Designing a minibinder for the sheet face of a monooxygenase

How can a small helical protein hold on to a surface that is both oily and charged? The site on this antibiotic biosynthesis monooxygenase from Oceanospirillaceae consists mostly of beta strands, with hydrophobic side chains lying among acidic, basic and polar ones. An 89-residue binder has to cover the former without stranding the latter away from water. All structures and binding changes here are computed from predicted interfaces, and none is measured.

Target sequence: MAEKFVIFVALKPESLLDLHELAKRMRIEALKNSACHHYEYHIHDNVRVIRFDQQWESGYSISDEHQNLIDQMIAASAVYDKIDQPKP

Starting binder: LRGYKSIAELIESLIEEYIRKHRPSPERARRLREVLRIVRRRYGHVNVEDQSEEAPTGVSVAVVAFLASGEEISLEAFLDFVDEMLGLR

Backbone model:
Amino acid sequence: MAEKFVIFVALKPESLLDLHELAKRMRIEALKNSACHHYEYHIHDNVRVIRFDQQWESGYSISDEHQNLIDQMIAASAVYDKIDQPKP
Amino acid sequence: LRGYKSIAELIESLIEEYIRKHRPSPERARRLREVLRIVRRRYGHVNVEDQSEEAPTGVSVAVVAFLASGEEISLEAFLDFVDEMLGLR
């Protein structure tokens, strides 16, 4: 069984985080993981929002490096919201 | 507690809350109220129920980003993103 979800992130205005590099590293770590079926992102620089589209095996776990990257992004964000997808 | 019928109502709620809580300058409040008029005209008939599961959240996140930027994010950029989330381009 697979979990499909979207994450939206809005950066804090004062953040100096290199979002493009961080998102790239997050995708690299995700795609190394055999539990990951899909990991893509879209960066909207003009509104400082990023969307992650993800699909994982149910009960998956991620590497420590992947979790560290997530923690960095959460710390730099004003909003970090997850939406499960299937549609009702 | 809060069930939004339209995308306009969702955006209006977030902007009005910002004005109430953060008390921006009178000039900024005036510009934000102009944004509310544009949003009502543009999205007043766009129903939340008709959207993809993620679209209302994407819109909400973009409103937060727009407000937090202190006007560094243009209205045009904001509206373009909302249109994209709603499949309106």

The binder meets the site through helix 3, helix 4 and the loop between them. Each round makes substitutions in the template, the best binder so far, and is compared with it.

What do E54K and A68E do in round 1? On helix 3, E54 lies against target V6, F8 and R51, forming a salt bridge to R51 and a hydrogen bond to Q85, while A68 rests on target P13.

Prediction: The pair comes out behind and is dropped. K54 touches V6 but brings a positive charge near R51, and E68 only grazes target P13 and A78. Repulsion is a plausible cause, though either substitution could contribute.

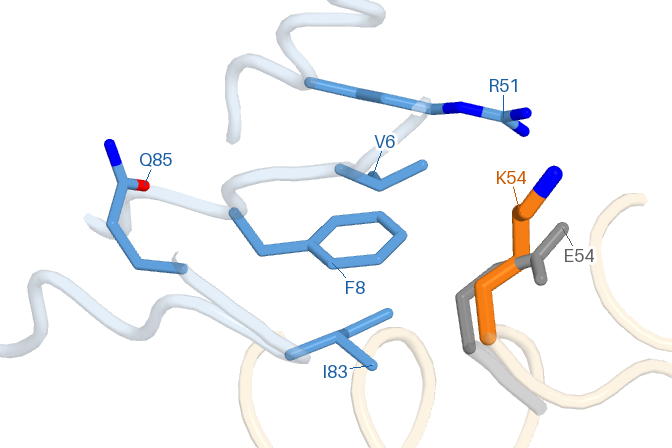
E54K beside target V6, F8, R51, I83 and Q85, with the old side chain gray, the new one orange and target residues blue. The close-ups each come from a single predicted structure, whose polar contacts are dashed; a bond that most other predictions lack is treated as absent in the text.

How does A77N fare in round 2? A77, on helix 4, touches the target's loop residue N46.

Prediction: Asparagine comes out ahead and enters the template. It touches the same N46. An amide may suit this polar neighbor, but no new hydrogen bond appears to explain the gain.

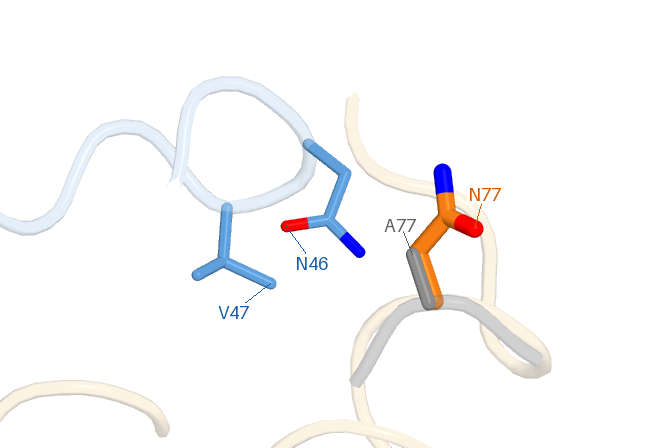
A77N beside target N46 and V47.

What follows from G58A in round 3? G58, on helix 3, just brushes target F8.

Prediction: Alanine falls behind, so glycine stays. The added methyl meets F8, but binder M85 loses its contact with that ring, suggesting that the two compete for space.

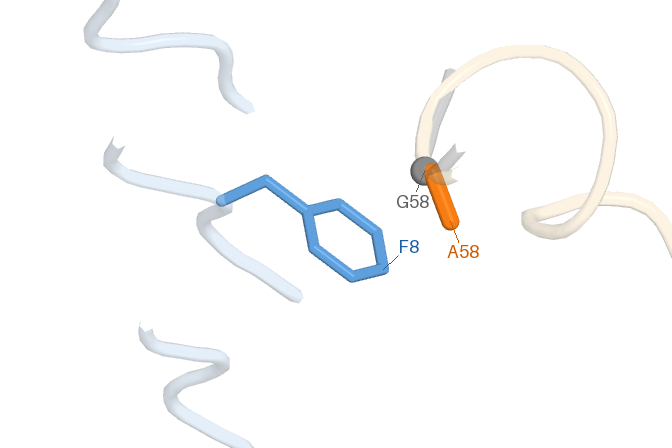
G58A beside target F8.

What about E54M in round 4? In this template, E54 touches target F8, pairs with R51 and hydrogen-bonds to Q85.

Prediction: The template stays ahead. Methionine lies against target V6, F8, R51 and I83 but makes neither polar bond, and binder E53 leaves target P86. Broader hydrophobic contact apparently fails to repay the loss of the carboxylate.

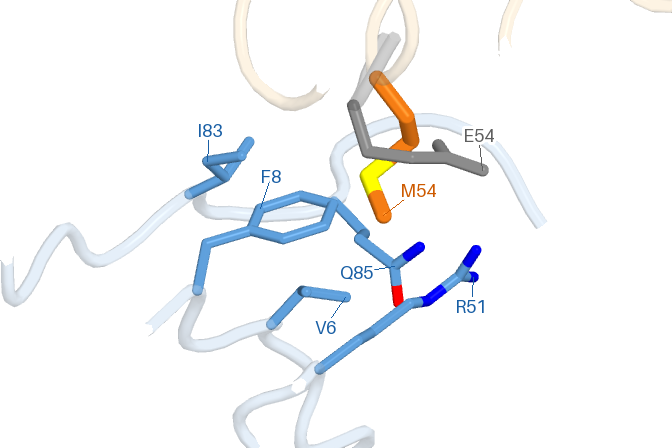
E54M among target V6, F8, R51, I83 and Q85.

What does G58S bring in round 5? This is again the glycine that skims target F8.

Prediction: Serine comes out far behind and is discarded. The binder cannot be placed reliably, so its contacts are unknown. A hydroxyl may be costly to bury in a cramped spot beside an aromatic ring.

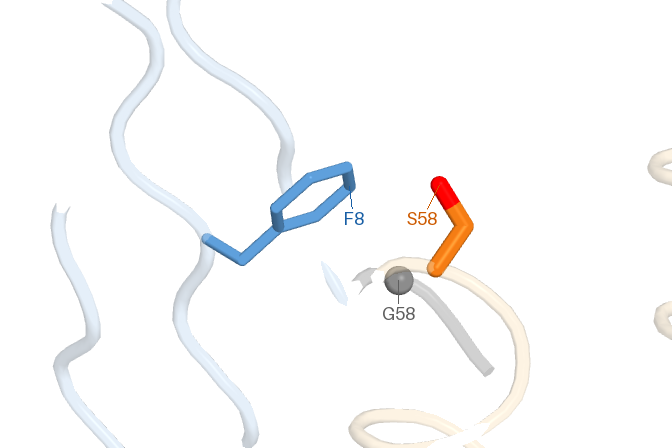
G58S beside target F8.

How do V61I and E72A fare in round 6? V61, on helix 3, touches target F8, A10, V49, V79 and D81, and E72, in the loop, forms a salt bridge with target R48.

Prediction: Together they land far behind and are not kept. I61 has the same neighbors as valine, while A72 loses hold of the target. The missing salt bridge, crowding by isoleucine, or both could be responsible.

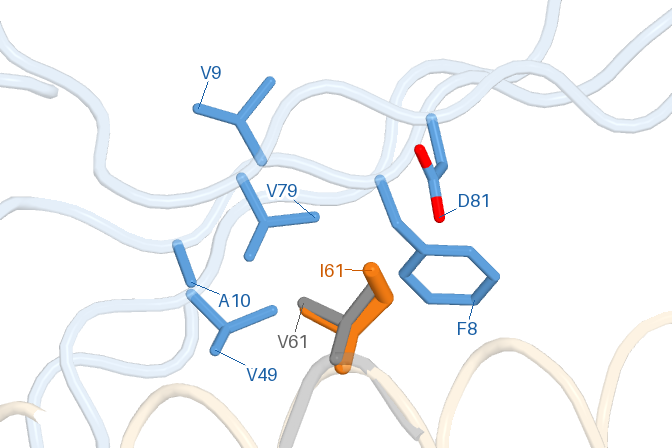
V61I among target F8, V9, A10, V49, V79 and D81.

What happens with A65V in round 7? A65, on helix 3, lightly contacts target A10, V47 and V49.

Prediction: Valine finishes far behind, and alanine remains. V65 presses against target A10 as binder V61 loses it, and E54 gains target V6. The branched side chain probably shifts the helix on the sheet.

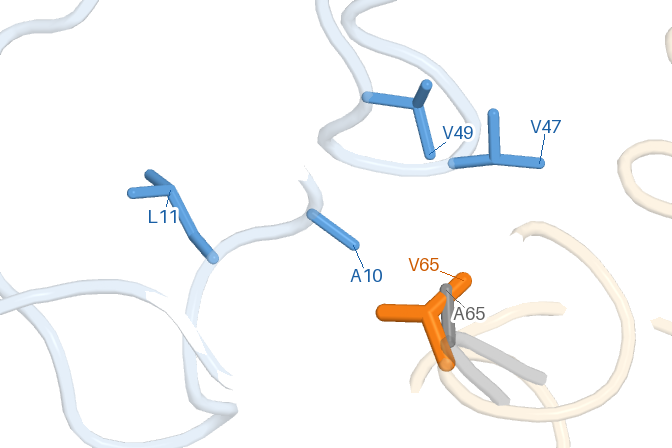
A65V among target A10, L11, V47 and V49.

Round 8 combines E53H, E54Q and E84S; with what result? E53 rests on target P86, E54 touches target F8 and bonds to R51 and Q85, and E84 grazes target H44.

Prediction: The template remains far ahead. H53 keeps P86 and hydrogen-bonds to the backbone of target D84, while S84 makes no lasting contact. Q54 touches target F8 and I83 without either polar bond, a loss that echoes round 4 but is not isolated here.

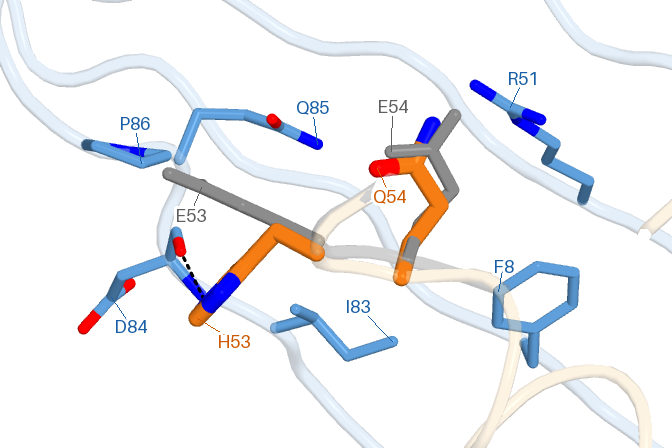
E54Q and E53H near target F8, R51, I83, D84, Q85 and P86.

What do E27R and S60K do in round 9? Neither E27, on helix 2, nor S60, on helix 3, regularly meets the target.

Prediction: This pair comes out ahead and becomes the template. K60 forms a salt bridge with target D81, while R27 stays off the interface. Binder E54, T57 and F81 also gain contact with target V6, F8 and V49, respectively. The new charge pair is the likeliest explanation, although R27 may contribute.

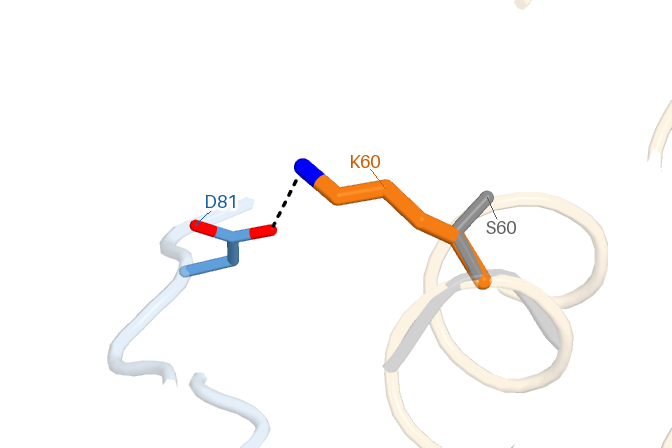
S60K beside target D81.

How do S69Y, N77E and M85W fare in round 10? S69 brushes target R48, N77 touches target N46, and M85, on helix 4, lies against target F8.

Prediction: The variant trails far behind and is set aside. No dependable arrangement of the complex emerges. Two large rings and a new charge could each disturb the fit, and their effects cannot be separated.

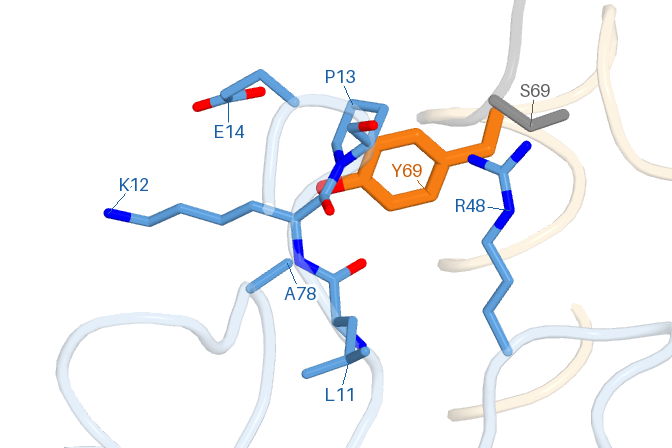
S69Y, with the variant laid onto the template's pose, near target L11, K12, P13, E14, R48 and A78.

What comes of E54Q, I73H and M85Y in round 11? E54 has its usual bonds to target R51 and Q85, the loop's I73 touches target V47, and M85 meets target F8.

Prediction: These also come out far behind, leaving the template unchanged. The binder's position is uncertain. Removing the acid while putting polar rings at hydrophobic contacts may disrupt several parts of the interface at once.

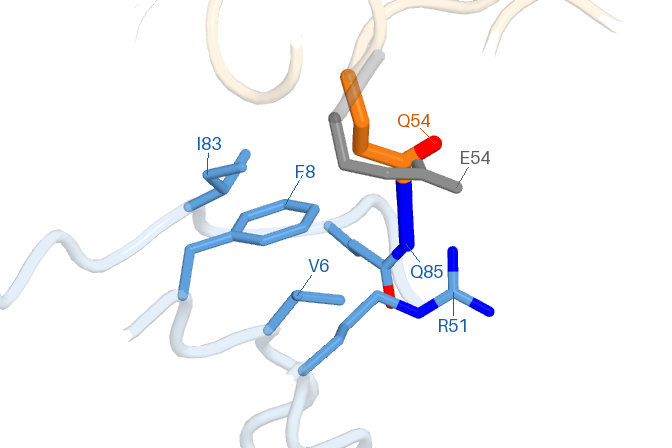
E54Q near target V6, F8, R51, I83 and Q85.

What about E54K with N77S in round 12? E54 touches target V6 and F8 and bonds to R51 and Q85, while N77 meets target N46.

Prediction: Far behind the template, the pair is dropped. S77 still touches N46, but K54 trades the glutamate's contacts for a like charge near R51. Repulsion again seems likely, and giving up N77 may add to the cost.

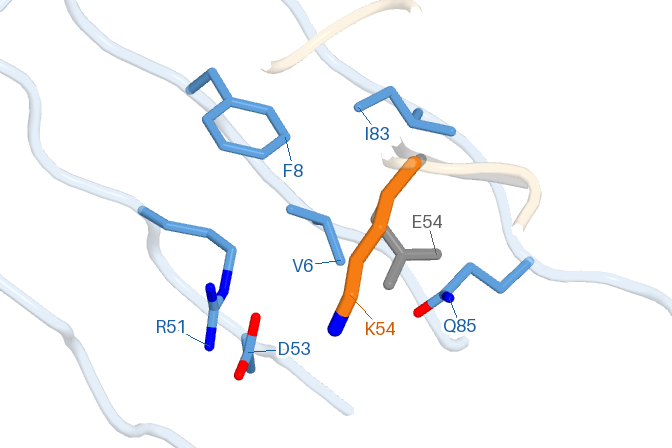
E54K near target V6, F8, R51, D53, I83 and Q85.

How do E49A and A68V fare in round 13? E49 sits in a loop with no lasting target contact, and A68 now only grazes target P13.

Prediction: The variant moves ahead, and both substitutions are carried forward. V68 settles against P13, while A49 remains uninvolved. Better hydrophobic contact with the proline ring is plausible, though valine is not tried alone.

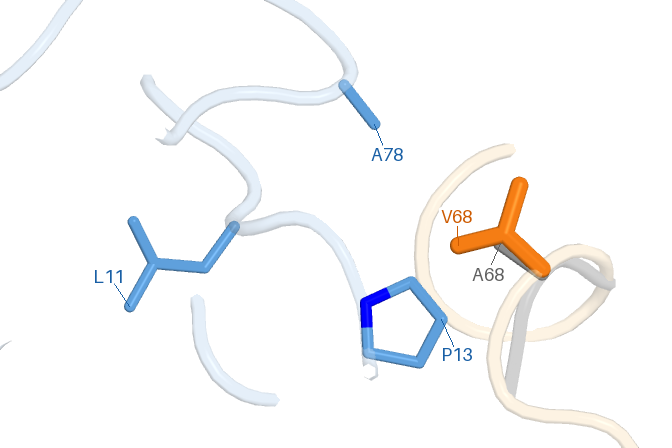
A68V near target L11, P13 and A78.

What does M85W do by itself in round 14? The methionine rests against target F8.

Prediction: Tryptophan comes out far behind, so methionine stays. W85 reaches target F8 and R51, while binder E54 loses its packing against both and its hydrogen bond to target Q85. The bulky ring seems to displace a useful neighbor.

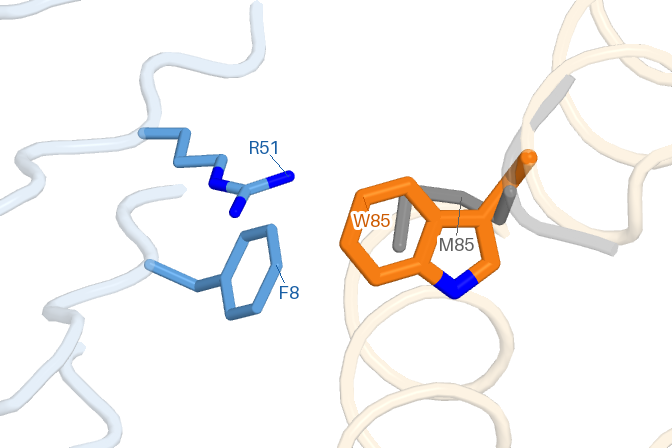
M85W beside target F8 and R51.

What happens when G58A joins E76Q in round 15? G58 skims target F8, and E76, on helix 4, has no regular target partner.

Prediction: The pair comes out about level, and the template stands. A58 again takes up contact with F8 as binder M85 loses it, and Q76 stays clear. The contacts do not explain the difference from round 3; Q76 or the altered template may offset the cost.

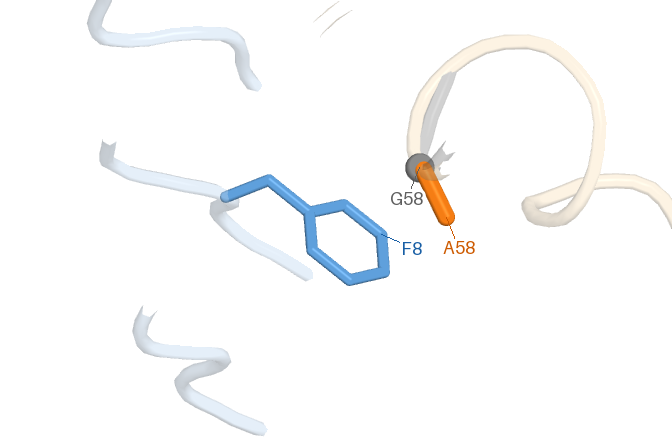
G58A next to target F8.

How do R31E, V64I and E71G fare in round 16? V64, on helix 3, touches target V79, whereas R31 and E71 make no consistent contact.

Prediction: Neither design pulls ahead, so the template is retained. I64 still meets V79, and E31 and G71 stay off the target. This hydrophobic contact appears to tolerate a slightly larger side chain.

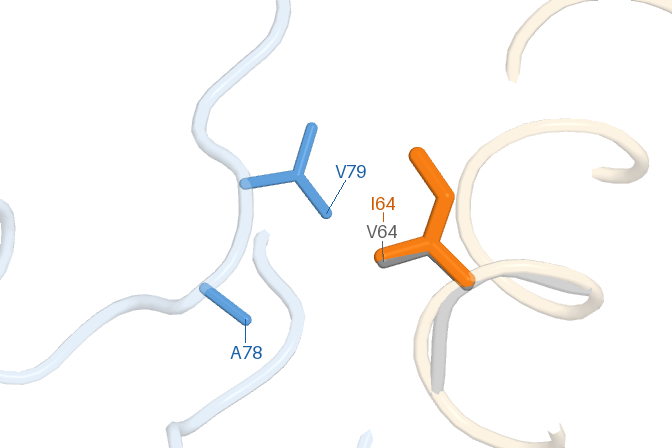
V64I beside target A78 and V79.

What do V61A, F78L and R89N do in round 17? V61 touches target F8, V9, A10, V49, V79 and D81, F78 brushes target V47, and the terminal R89 has no steady partner.

Prediction: The trio comes out ahead and forms the new template. A61 touches only V49 and V79, L78 still brushes V47, and N89 stays clear. Binder E53 gains target I83, while E54 loses packing against target R51 and T57 against target D81. A smaller residue 61 may let the helix settle differently, but no single substitution can be credited.

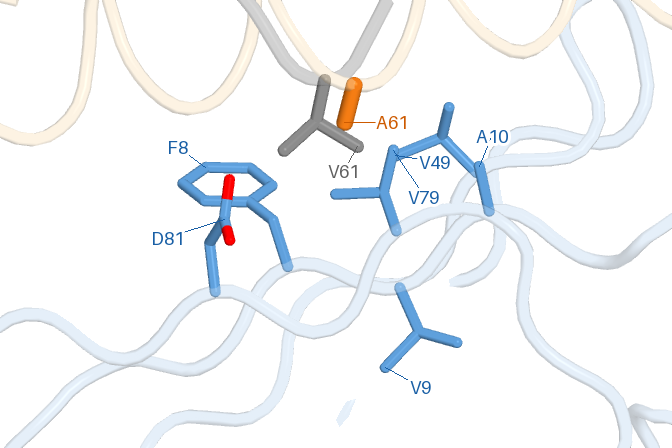
V61A among target F8, V9, A10, V49, V79 and D81.

What follows from G58W and L78T in round 18? G58 lightly touches target F8, as L78 does target V47.

Prediction: The pair ends up far behind and is discarded. W58 spreads across target F8, H44, V49 and R51, and T78 still grazes V47. Binder V68 gains target A78, but N77 loses target N46 and M85 loses F8. Tryptophan may wedge helix 4 away, though threonine could also unsettle it.

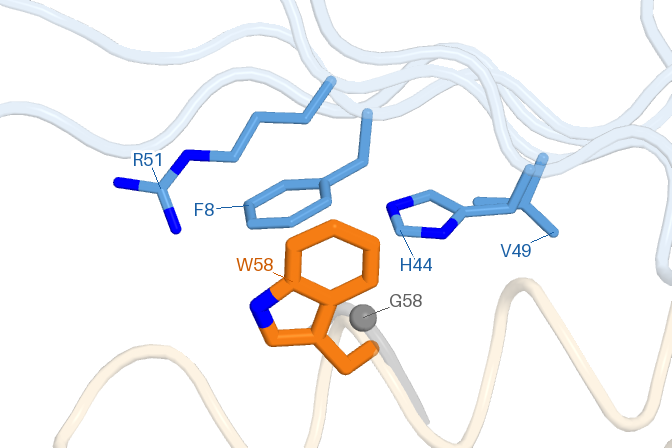
G58W among target F8, H44, V49 and R51.

The best design overall comes from round 17 and carries E27R, E49A, S60K, V61A, A68V, A77N, F78L and R89N. It comes out far ahead of the start in the prediction, with a confidently modelled interface.

Final binder: LRGYKSIAELIESLIEEYIRKHRPSPRRARRLREVLRIVRRRYGHVNVADQSEEAPTGVKAAVVAFLVSGEEISLENLLDFVDEMLGLN

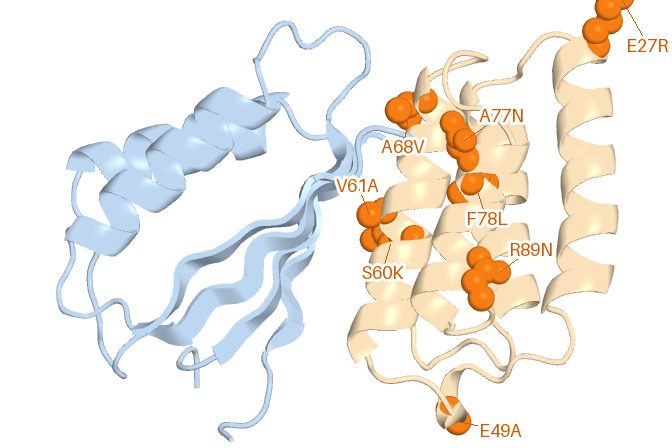
The final complex, with the target pale blue, the binder pale orange and side chains that differ from the start as orange spheres.

What does this target want? The predictions favor compact side chains along helix 3 over the hydrophobic strands: T57 against target F8 and I83, glycine at 58, alanines at 61, 62 and 65, and valine or isoleucine at 64 against target V79. Further hydrophobic contact comes from V68 on target P13, I73 on target V47, F81 on target H44 and V47, and a flexible M85 on target F8.

Around these, the predictions favor K60 opposite target D81, E72 opposite target R48 and N77 beside target N46, although the first two are never changed alone. They also favor glutamate at 54, which pairs with target R51 in earlier templates and retains its hydrogen bond to target Q85 in the final model. They disfavor removing or reversing that charge and adding bulk at 58, 65 or 85, where a new contact tends to cost a neighbor its own.